User: How can a nanobody grip a surface where exposed strands and loops mix charged side chains with small hydrophobic patches? The target is a bacterial PilZ domain-containing protein.

Target: MSSDSRFTNNGEINHRTKPRIYEPFPAKVRGVDTNGEAFRIETVIDNLSTGGVYLRLAQPVEQGAKLFIMIRLSTAKSDEMPAPRVAARGVVLRAEPQPDGVYGLAIAFTRHRFLES

Starting nanobody: QVQLVESGGGLVQPGGSLRLSCAASGIIASIRNAGWYRQAPGKQRELVARSPSDGRLYYADSVKGRFTISRDNDKSTVYLQMNSLKPEDTAVYYCNILYRDAVTGIIYGSWGQGTQVTVSS

Modelled complex:
Amino acid sequence: MSSDSRFTNNGEINHRTKPRIYEPFPAKVRGVDTNGEAFRIETVIDNLSTGGVYLRLAQPVEQGAKLFIMIRLSTAKSDEMPAPRVAARGVVLRAEPQPDGVYGLAIAFTRHRFLES
Amino acid sequence: QVQLVESGGGLVQPGGSLRLSCAASGIIASIRNAGWYRQAPGKQRELVARSPSDGRLYYADSVKGRFTISRDNDKSTVYLQMNSLKPEDTAVYYCNILYRDAVTGIIYGSWGQGTQVTVSS
Repeated sequence: MSSDSRFTNNGEINHRTKPRIYEPFPAKVRGVDTNGEAFRIETVIDNLSTGGVYLRLAQPVEQGAKLFIMIRLSTAKSDEMPAPRVAARGVVLRAEPQPDGVYGLAIAFTRHRFLES
Repeated sequence: QVQLVESGGGLVQPGGSLRLSCAASGIIASIRNAGWYRQAPGKQRELVARSPSDGRLYYADSVKGRFTISRDNDKSTVYLQMNSLKPEDTAVYYCNILYRDAVTGIIYGSWGQGTQVTVSS
């Protein structure tokens, strides 16, 4: 399912970095933008770890903004098969403007749950 | 959620022009962000143009100077004017609109179903 390069060739885990999953899992994100307007946007993530997620949104959000994020841990387009999900509350650590006018968001989880289906 | 109705695609000779339209069906308060993407066979979907609410316009380098994104908020419609078309512009074009819902006031996103553009030499 996921590509995970956190292991070295000898099988040891690199304890200095959190493991990251680089899969474009679908995500639903809700929060309040810089104009005070509530939003509920679907996107895909760039990467995920136990501590947070990086994803891109067209909505501008401030550093420190609180977001609710539901990540489906499957890249399959069909909903025919159940997939695990992560339901998370997070805080935006960085909002990075991209050349195409969207924002890359580094988000730290403050609370999350793993949901089996 | 609002559905998007795309139109304006088709077959055109190189050097020709097409105007794509993407109209929101249903009641929206405003368009907050609009974009056009395209996907050619065997390639990833790529950004063509984006019009955020701050008035800035973003274009892929490959279309800059030839394509113009615009919108008519009164008609809840987004346009892509495509001039000087080239065979490499052949793709399915998709619109993406972030809109403020008139009933809830919440900003949602919606994607069109896609419209085929074919530039035949």

Model: It has to repay the cost of stripping water from polar groups while fitting closely against the nonpolar ones. None of these binders has been made or assayed, so structures and outcomes alike are predictions. Numbering runs sequentially along each chain, without an antibody scheme. Each mutant is compared with the parent, the best design so far.

User: What do L98N and G105L do in the binder's CDR3? L98 rests against target I41, A58 and Q59, while G105 grazes target A38.

Model: Together they are predicted to stabilize the complex, and this mutant becomes the parent. N98 keeps the I41 contact and hydrogen-bonds to Q59, L105 still only grazes A38, and binder N33 now meets A58. The new hydrogen bond is a plausible cause, though the replacements' effects aren't separated.

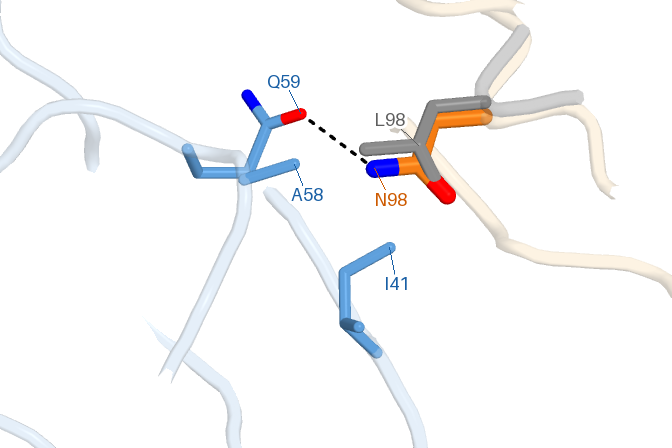
L98N beside target I41, A58 and Q59, with the old side chain gray, the new one orange and target residues blue. Each close-up shows one of several predicted models, with close polar atoms joined by dashes; the description keeps to bonds found in a majority of the models.

User: What about R50S with G109Y? R50, in CDR2, touches target V102 and hydrogen-bonds to the D100 backbone; G109, in CDR3, skims target R40 and I41.

Model: The pair is expected to hurt badly, leaving no reliable binding mode. Serine probably cannot span arginine's reach, and tyrosine may crowd the space glycine leaves.

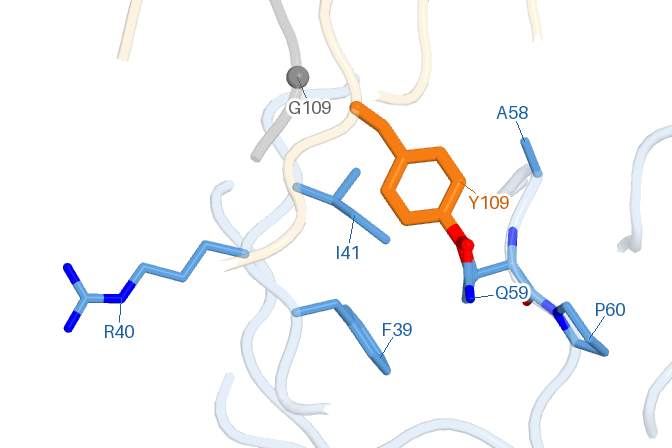
G109Y near target R40, I41 and Q59.

User: Binder Y58, in CDR2, covers target P99, D100 and G101. I107, in CDR3, touches target E37, F39 and Q59 and makes backbone hydrogen bonds with A38 and R40. How do Y58L and I107F fare?

Model: They are predicted to destabilize the complex severely, and its arrangement becomes uncertain. Leucine lacks the flat ring, while phenylalanine might disturb the backbone pairing. Either could be responsible.

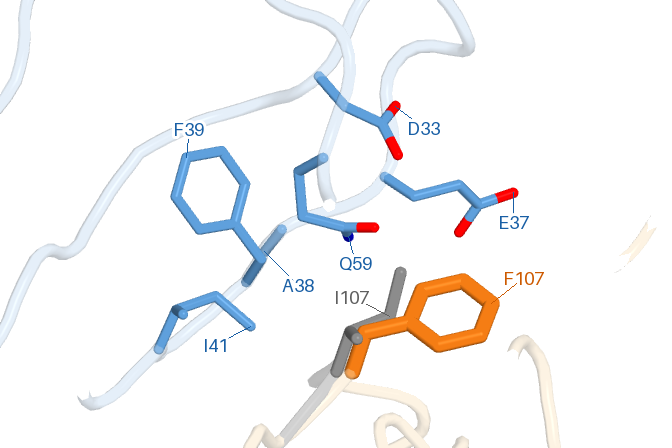
I107F among target E37, F39 and Q59.

User: And Y58I with I107R, replacing those same contacts?

Model: This is also expected to hurt greatly, with no dependable placement of the binder. Arginine could in principle pair with target E37, but may fit poorly beside F39, and the ring at binder position 58 is again missing.

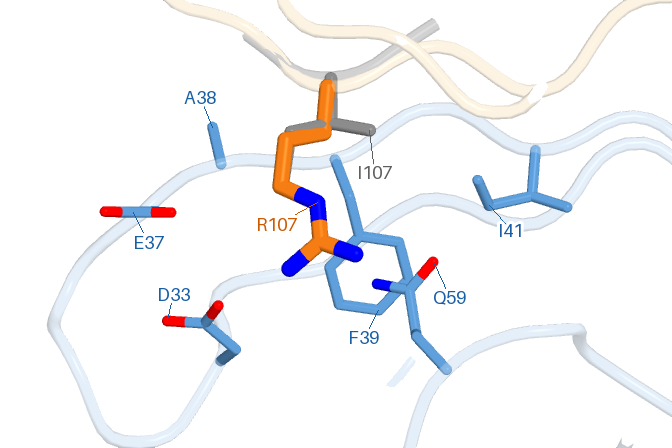
I107R near target E37, A38 and F39.

User: Binder I106, in CDR3, lies against target A38, F39 and R40. What does I106F do alone?

Model: It is predicted to destabilize the complex. The ring touches A38 and R40 but loses F39, suggesting that shape matters here more than hydrophobic bulk.

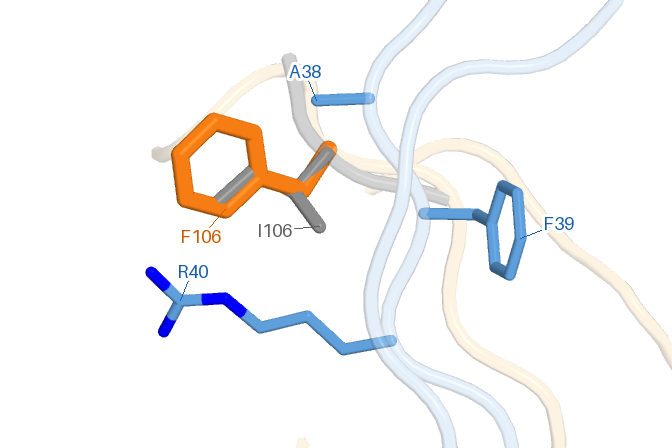
I106F beside target A38, F39 and R40.

User: Suppose R32K comes with N98R. R32, in CDR1, forms a salt bridge with target E37, and N98 contacts target I41 and Q59.

Model: The prediction is strong destabilization, without a trustworthy docked structure. Lysine preserves the charge, so the long, charged arginine in asparagine's place is the likelier culprit, although this pair cannot settle that.

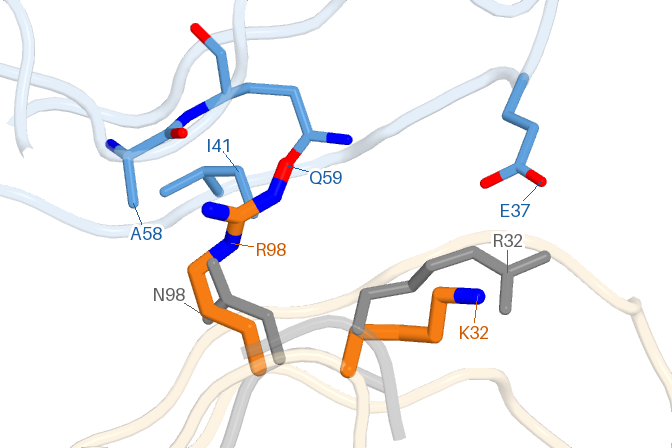
R32K and N98R with target E37, I41, A58 and Q59.

User: What about R100F and L105F in CDR3? R100 also bridges to target E37, while L105 brushes target A38.

Model: These are expected to hurt severely, and no clear binding mode emerges. Phenylalanine cannot supply a salt bridge, which may explain it; the ring at 105 could contribute too.

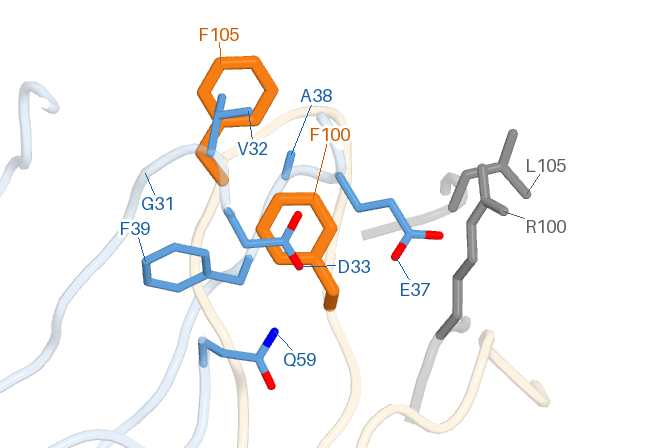
R100F and L105F, overlaid on the parent's pose, near target E37, A38 and F39.

User: Now take N98M alone, replacing the binder asparagine that touches target I41 and hydrogen-bonds to Q59.

Model: It is predicted to destabilize the complex greatly. Methionine touches I41, A58 and Q59, much as the original leucine does, but the hydrogen bond goes, as does binder N33's contact with A58. A compact polar side chain seems to suit this spot better than a nonpolar one.

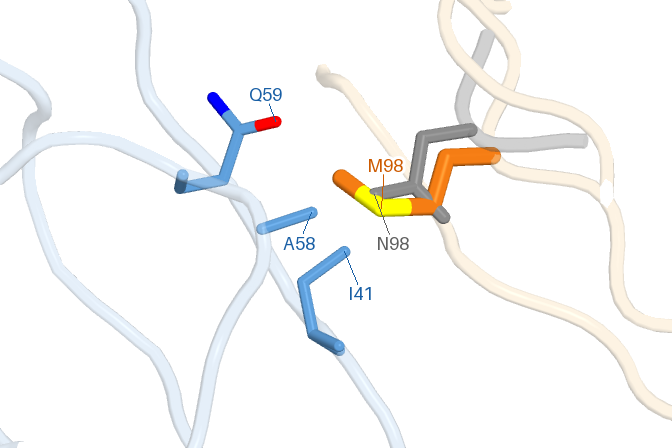
N98M beside target I41, A58 and Q59.

User: How do R50E and Y108N fare? Binder R50 engages the target's D100 backbone and V102, and Y108, in CDR3, leans on target R40.

Model: They are expected to hurt substantially, leaving the binder's position unresolved. Glutamate may be repelled by D100, and asparagine offers R40 much less surface than a ring.

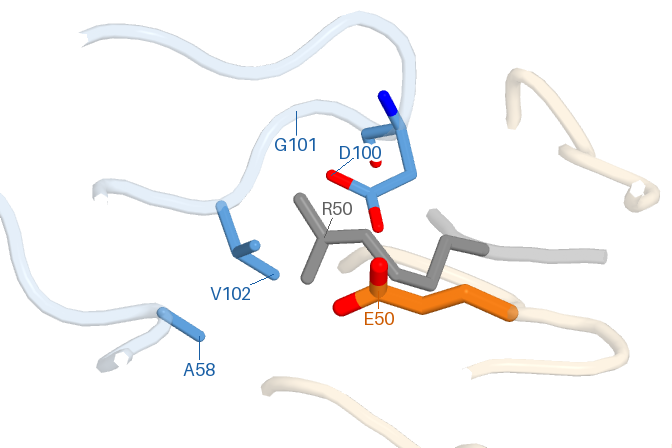
R50E near target D100, G101 and V102.

User: In CDR1, A29 has no lasting target contact, and N33 touches target A58. What follows from A29F with N33S?

Model: The pair is predicted to destabilize the complex. F29 finds no steady partner, S33 scarcely reaches A58, and binder N98 loses target I41. Binder R50 gains contact with target D100, and binder G109 a backbone hydrogen bond with target E42, apparently without compensating. Serine may be too small.

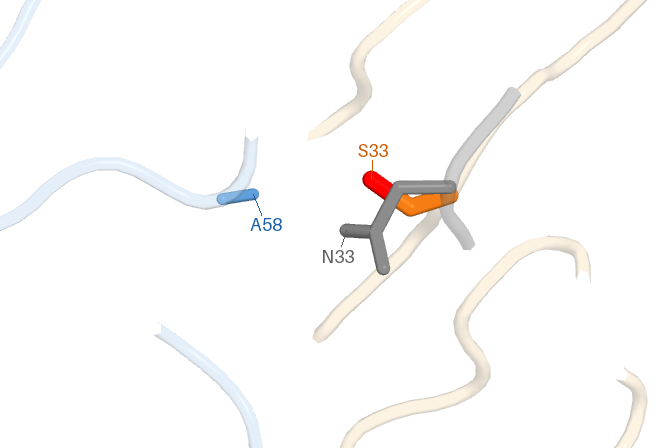
N33S beside target A58.

User: What does Y58D do, replacing the binder ring over target P99, D100 and G101?

Model: A large destabilization is predicted, with no credible binding mode. This single replacement shows that the position matters, probably because aspartate both removes the broad surface and puts negative charge near D100.

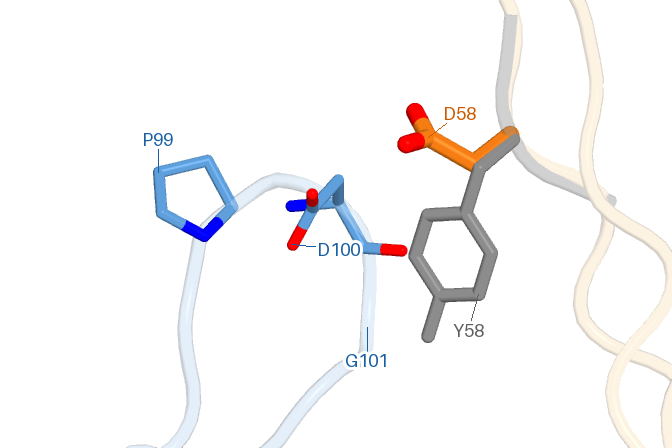
Y58D, overlaid on the parent's pose, near target P99, D100 and G101.

User: And N33V alone, where the binder's asparagine meets target A58?

Model: It is expected to help, and is carried forward in the new parent. Valine keeps the A58 contact, binder R50 gains a salt bridge with target D100, and binder R100 lies closer against target E37. A compact nonpolar group plausibly suits alanine's methyl and lets the neighboring contacts settle.

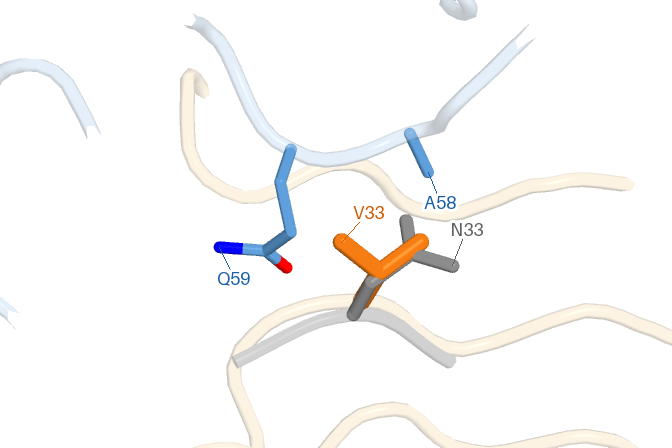
N33V beside target A58 and Q59.

User: Consider R100S with I106T. Binder R100 rests against target E37 and pairs with its charge; I106 covers target A38, F39 and R40.

Model: This mutant is predicted to be far less stable as a complex. S100 has no steady target contact, and T106 keeps A38 and F39 but loses R40. The missing salt bridge and reduced nonpolar surface probably both cost something.

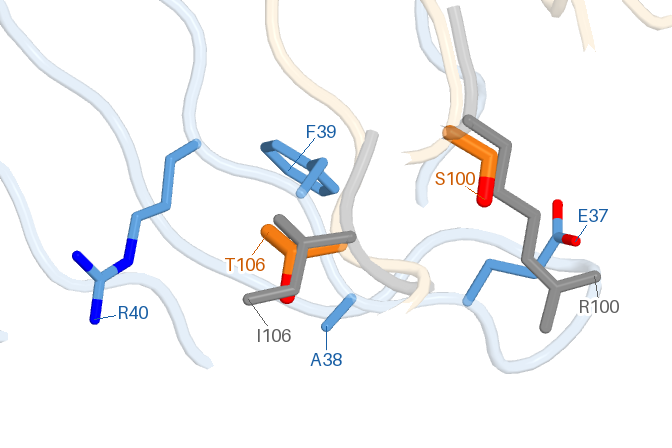
R100S and I106T with target E37, A38, F39 and R40.

User: Binder Y58 touches target P99 and D100 in this parent. What about Y58F?

Model: Predicted stability is essentially unchanged, so the parent keeps tyrosine. Phenylalanine covers P99, D100 and G101. The hydroxyl appears dispensable, with the ring doing the work.

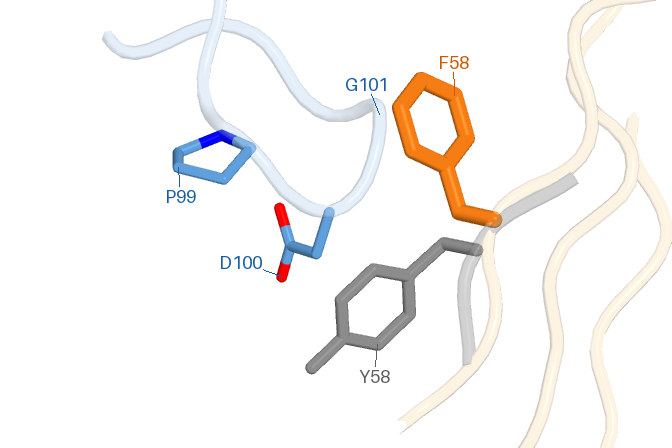
Y58F against target P99, D100 and G101.

User: What if I106T comes with Y108R? Both original binder residues touch target R40, and I106 also meets A38 and F39.

Model: The combination is expected to hurt. T106 holds F39 and R40 but loses A38, while R108 only skims R40 and I41. Binder R100 loses its close fit against target E37, and binder I107 loses target Q59. Like charges at R108 and R40 may loosen the loop, though threonine could share the blame.

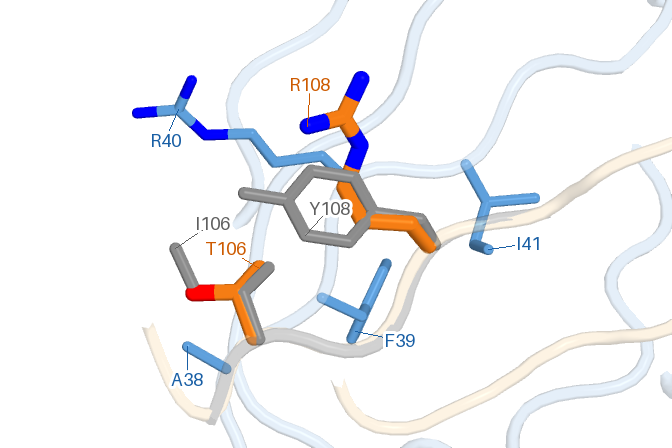
I106T and Y108R with target A38, F39, R40 and I41.

User: How about R50Y with Y58K? Binder R50 bonds to target D100's side chain and backbone and touches V102; Y58 covers target P99 and D100.

Model: They are predicted to destabilize the complex heavily, and no placement is convincing. CDR2 still has a ring and a positive charge, but their positions are apparently not interchangeable.

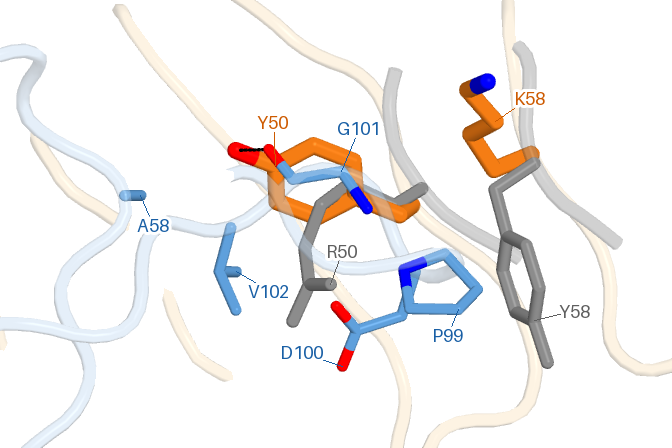
R50Y and Y58K near target P99, D100, G101 and V102.

User: What do R32K and P52Q do together? Binder R32 bridges to target E37, while P52, in CDR2, grazes target G101.

Model: They are predicted to stabilize the complex, and both enter the parent. K32 retains the salt bridge, and Q52 hydrogen-bonds to the backbone of target A58 and G101. Binder R50 shifts its contact from target V102 to G101. Glutamine's bonds to two target loops offer a likely explanation, although neither replacement appears alone.

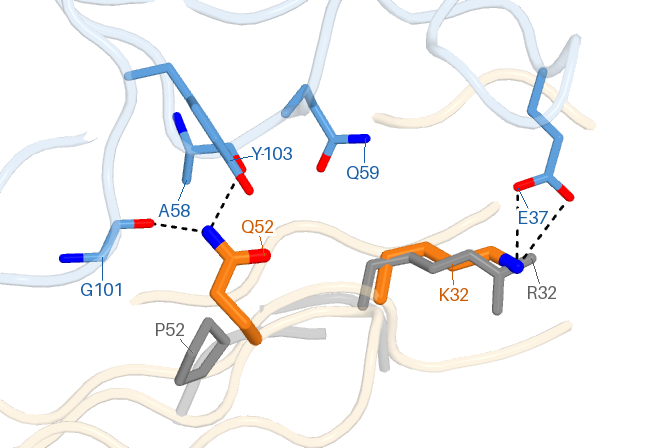
R32K and P52Q with target E37, A58, G101 and Y103.

User: Binder V33 sits against target A58. What does V33L do?

Model: It is expected to hurt greatly. Leucine leaves A58 and only brushes Q59. Binder Q52 loses its bond to A58, and binder R50 and Y58 both lose contact with target G101. The longer side chain seems to push the neighboring CDR2 out of position.

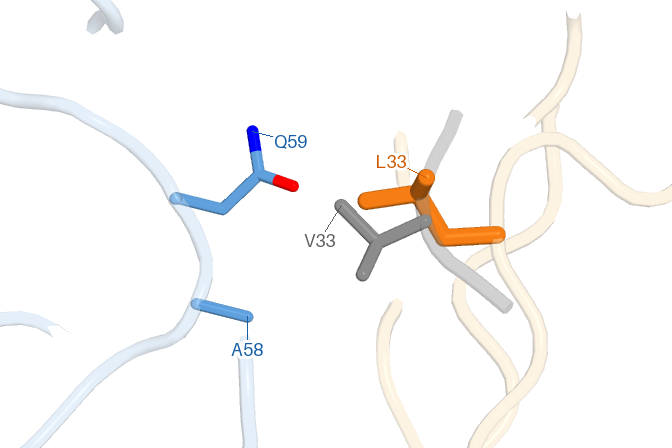
V33L near target A58 and Q59.

User: Which design is best overall?

Model: The one carrying R32K, N33V, P52Q, L98N and G105L. It is predicted to form a far more stable complex than the starting nanobody, with a confidently modelled interface.

Final nanobody: QVQLVESGGGLVQPGGSLRLSCAASGIIASIKVAGWYRQAPGKQRELVARSQSDGRLYYADSVKGRFTISRDNDKSTVYLQMNSLKPEDTAVYYCNINYRDAVTLIIYGSWGQGTQVTVSS

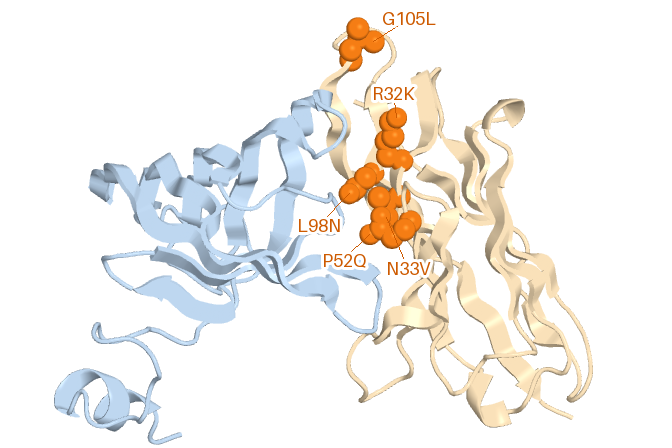
The whole final complex, with the target pale blue, the binder pale orange and side chains that differ from the start as orange spheres.

User: So what does this target want from a binder?

Model: Along the target's strand from E37 to R40, the predictions favor backbone pairing through binder I107, flanked by branched, nonpolar I106 and aromatic Y108. They favor positive charges at binder 32 and 100 facing target E37. Around target A58 and Q59, they favor a compact valine at binder 33 and hydrogen-bonding amides at 52 and 98.

At the target's P99 to G101 loop, they favor an aromatic ring at binder 58 and arginine at 50, with framework L47 also touching target D100 and binder R56 hydrogen-bonding to target Y103. The case for keeping R50, R100, I107 and Y108 is less direct, since each changes only alongside another residue.

The predictions argue against acidic residues near target D100, giving up the salt bridges to E37, and extra bulk in snug places, particularly leucine at binder 33, methionine at 98 and phenylalanine at 106.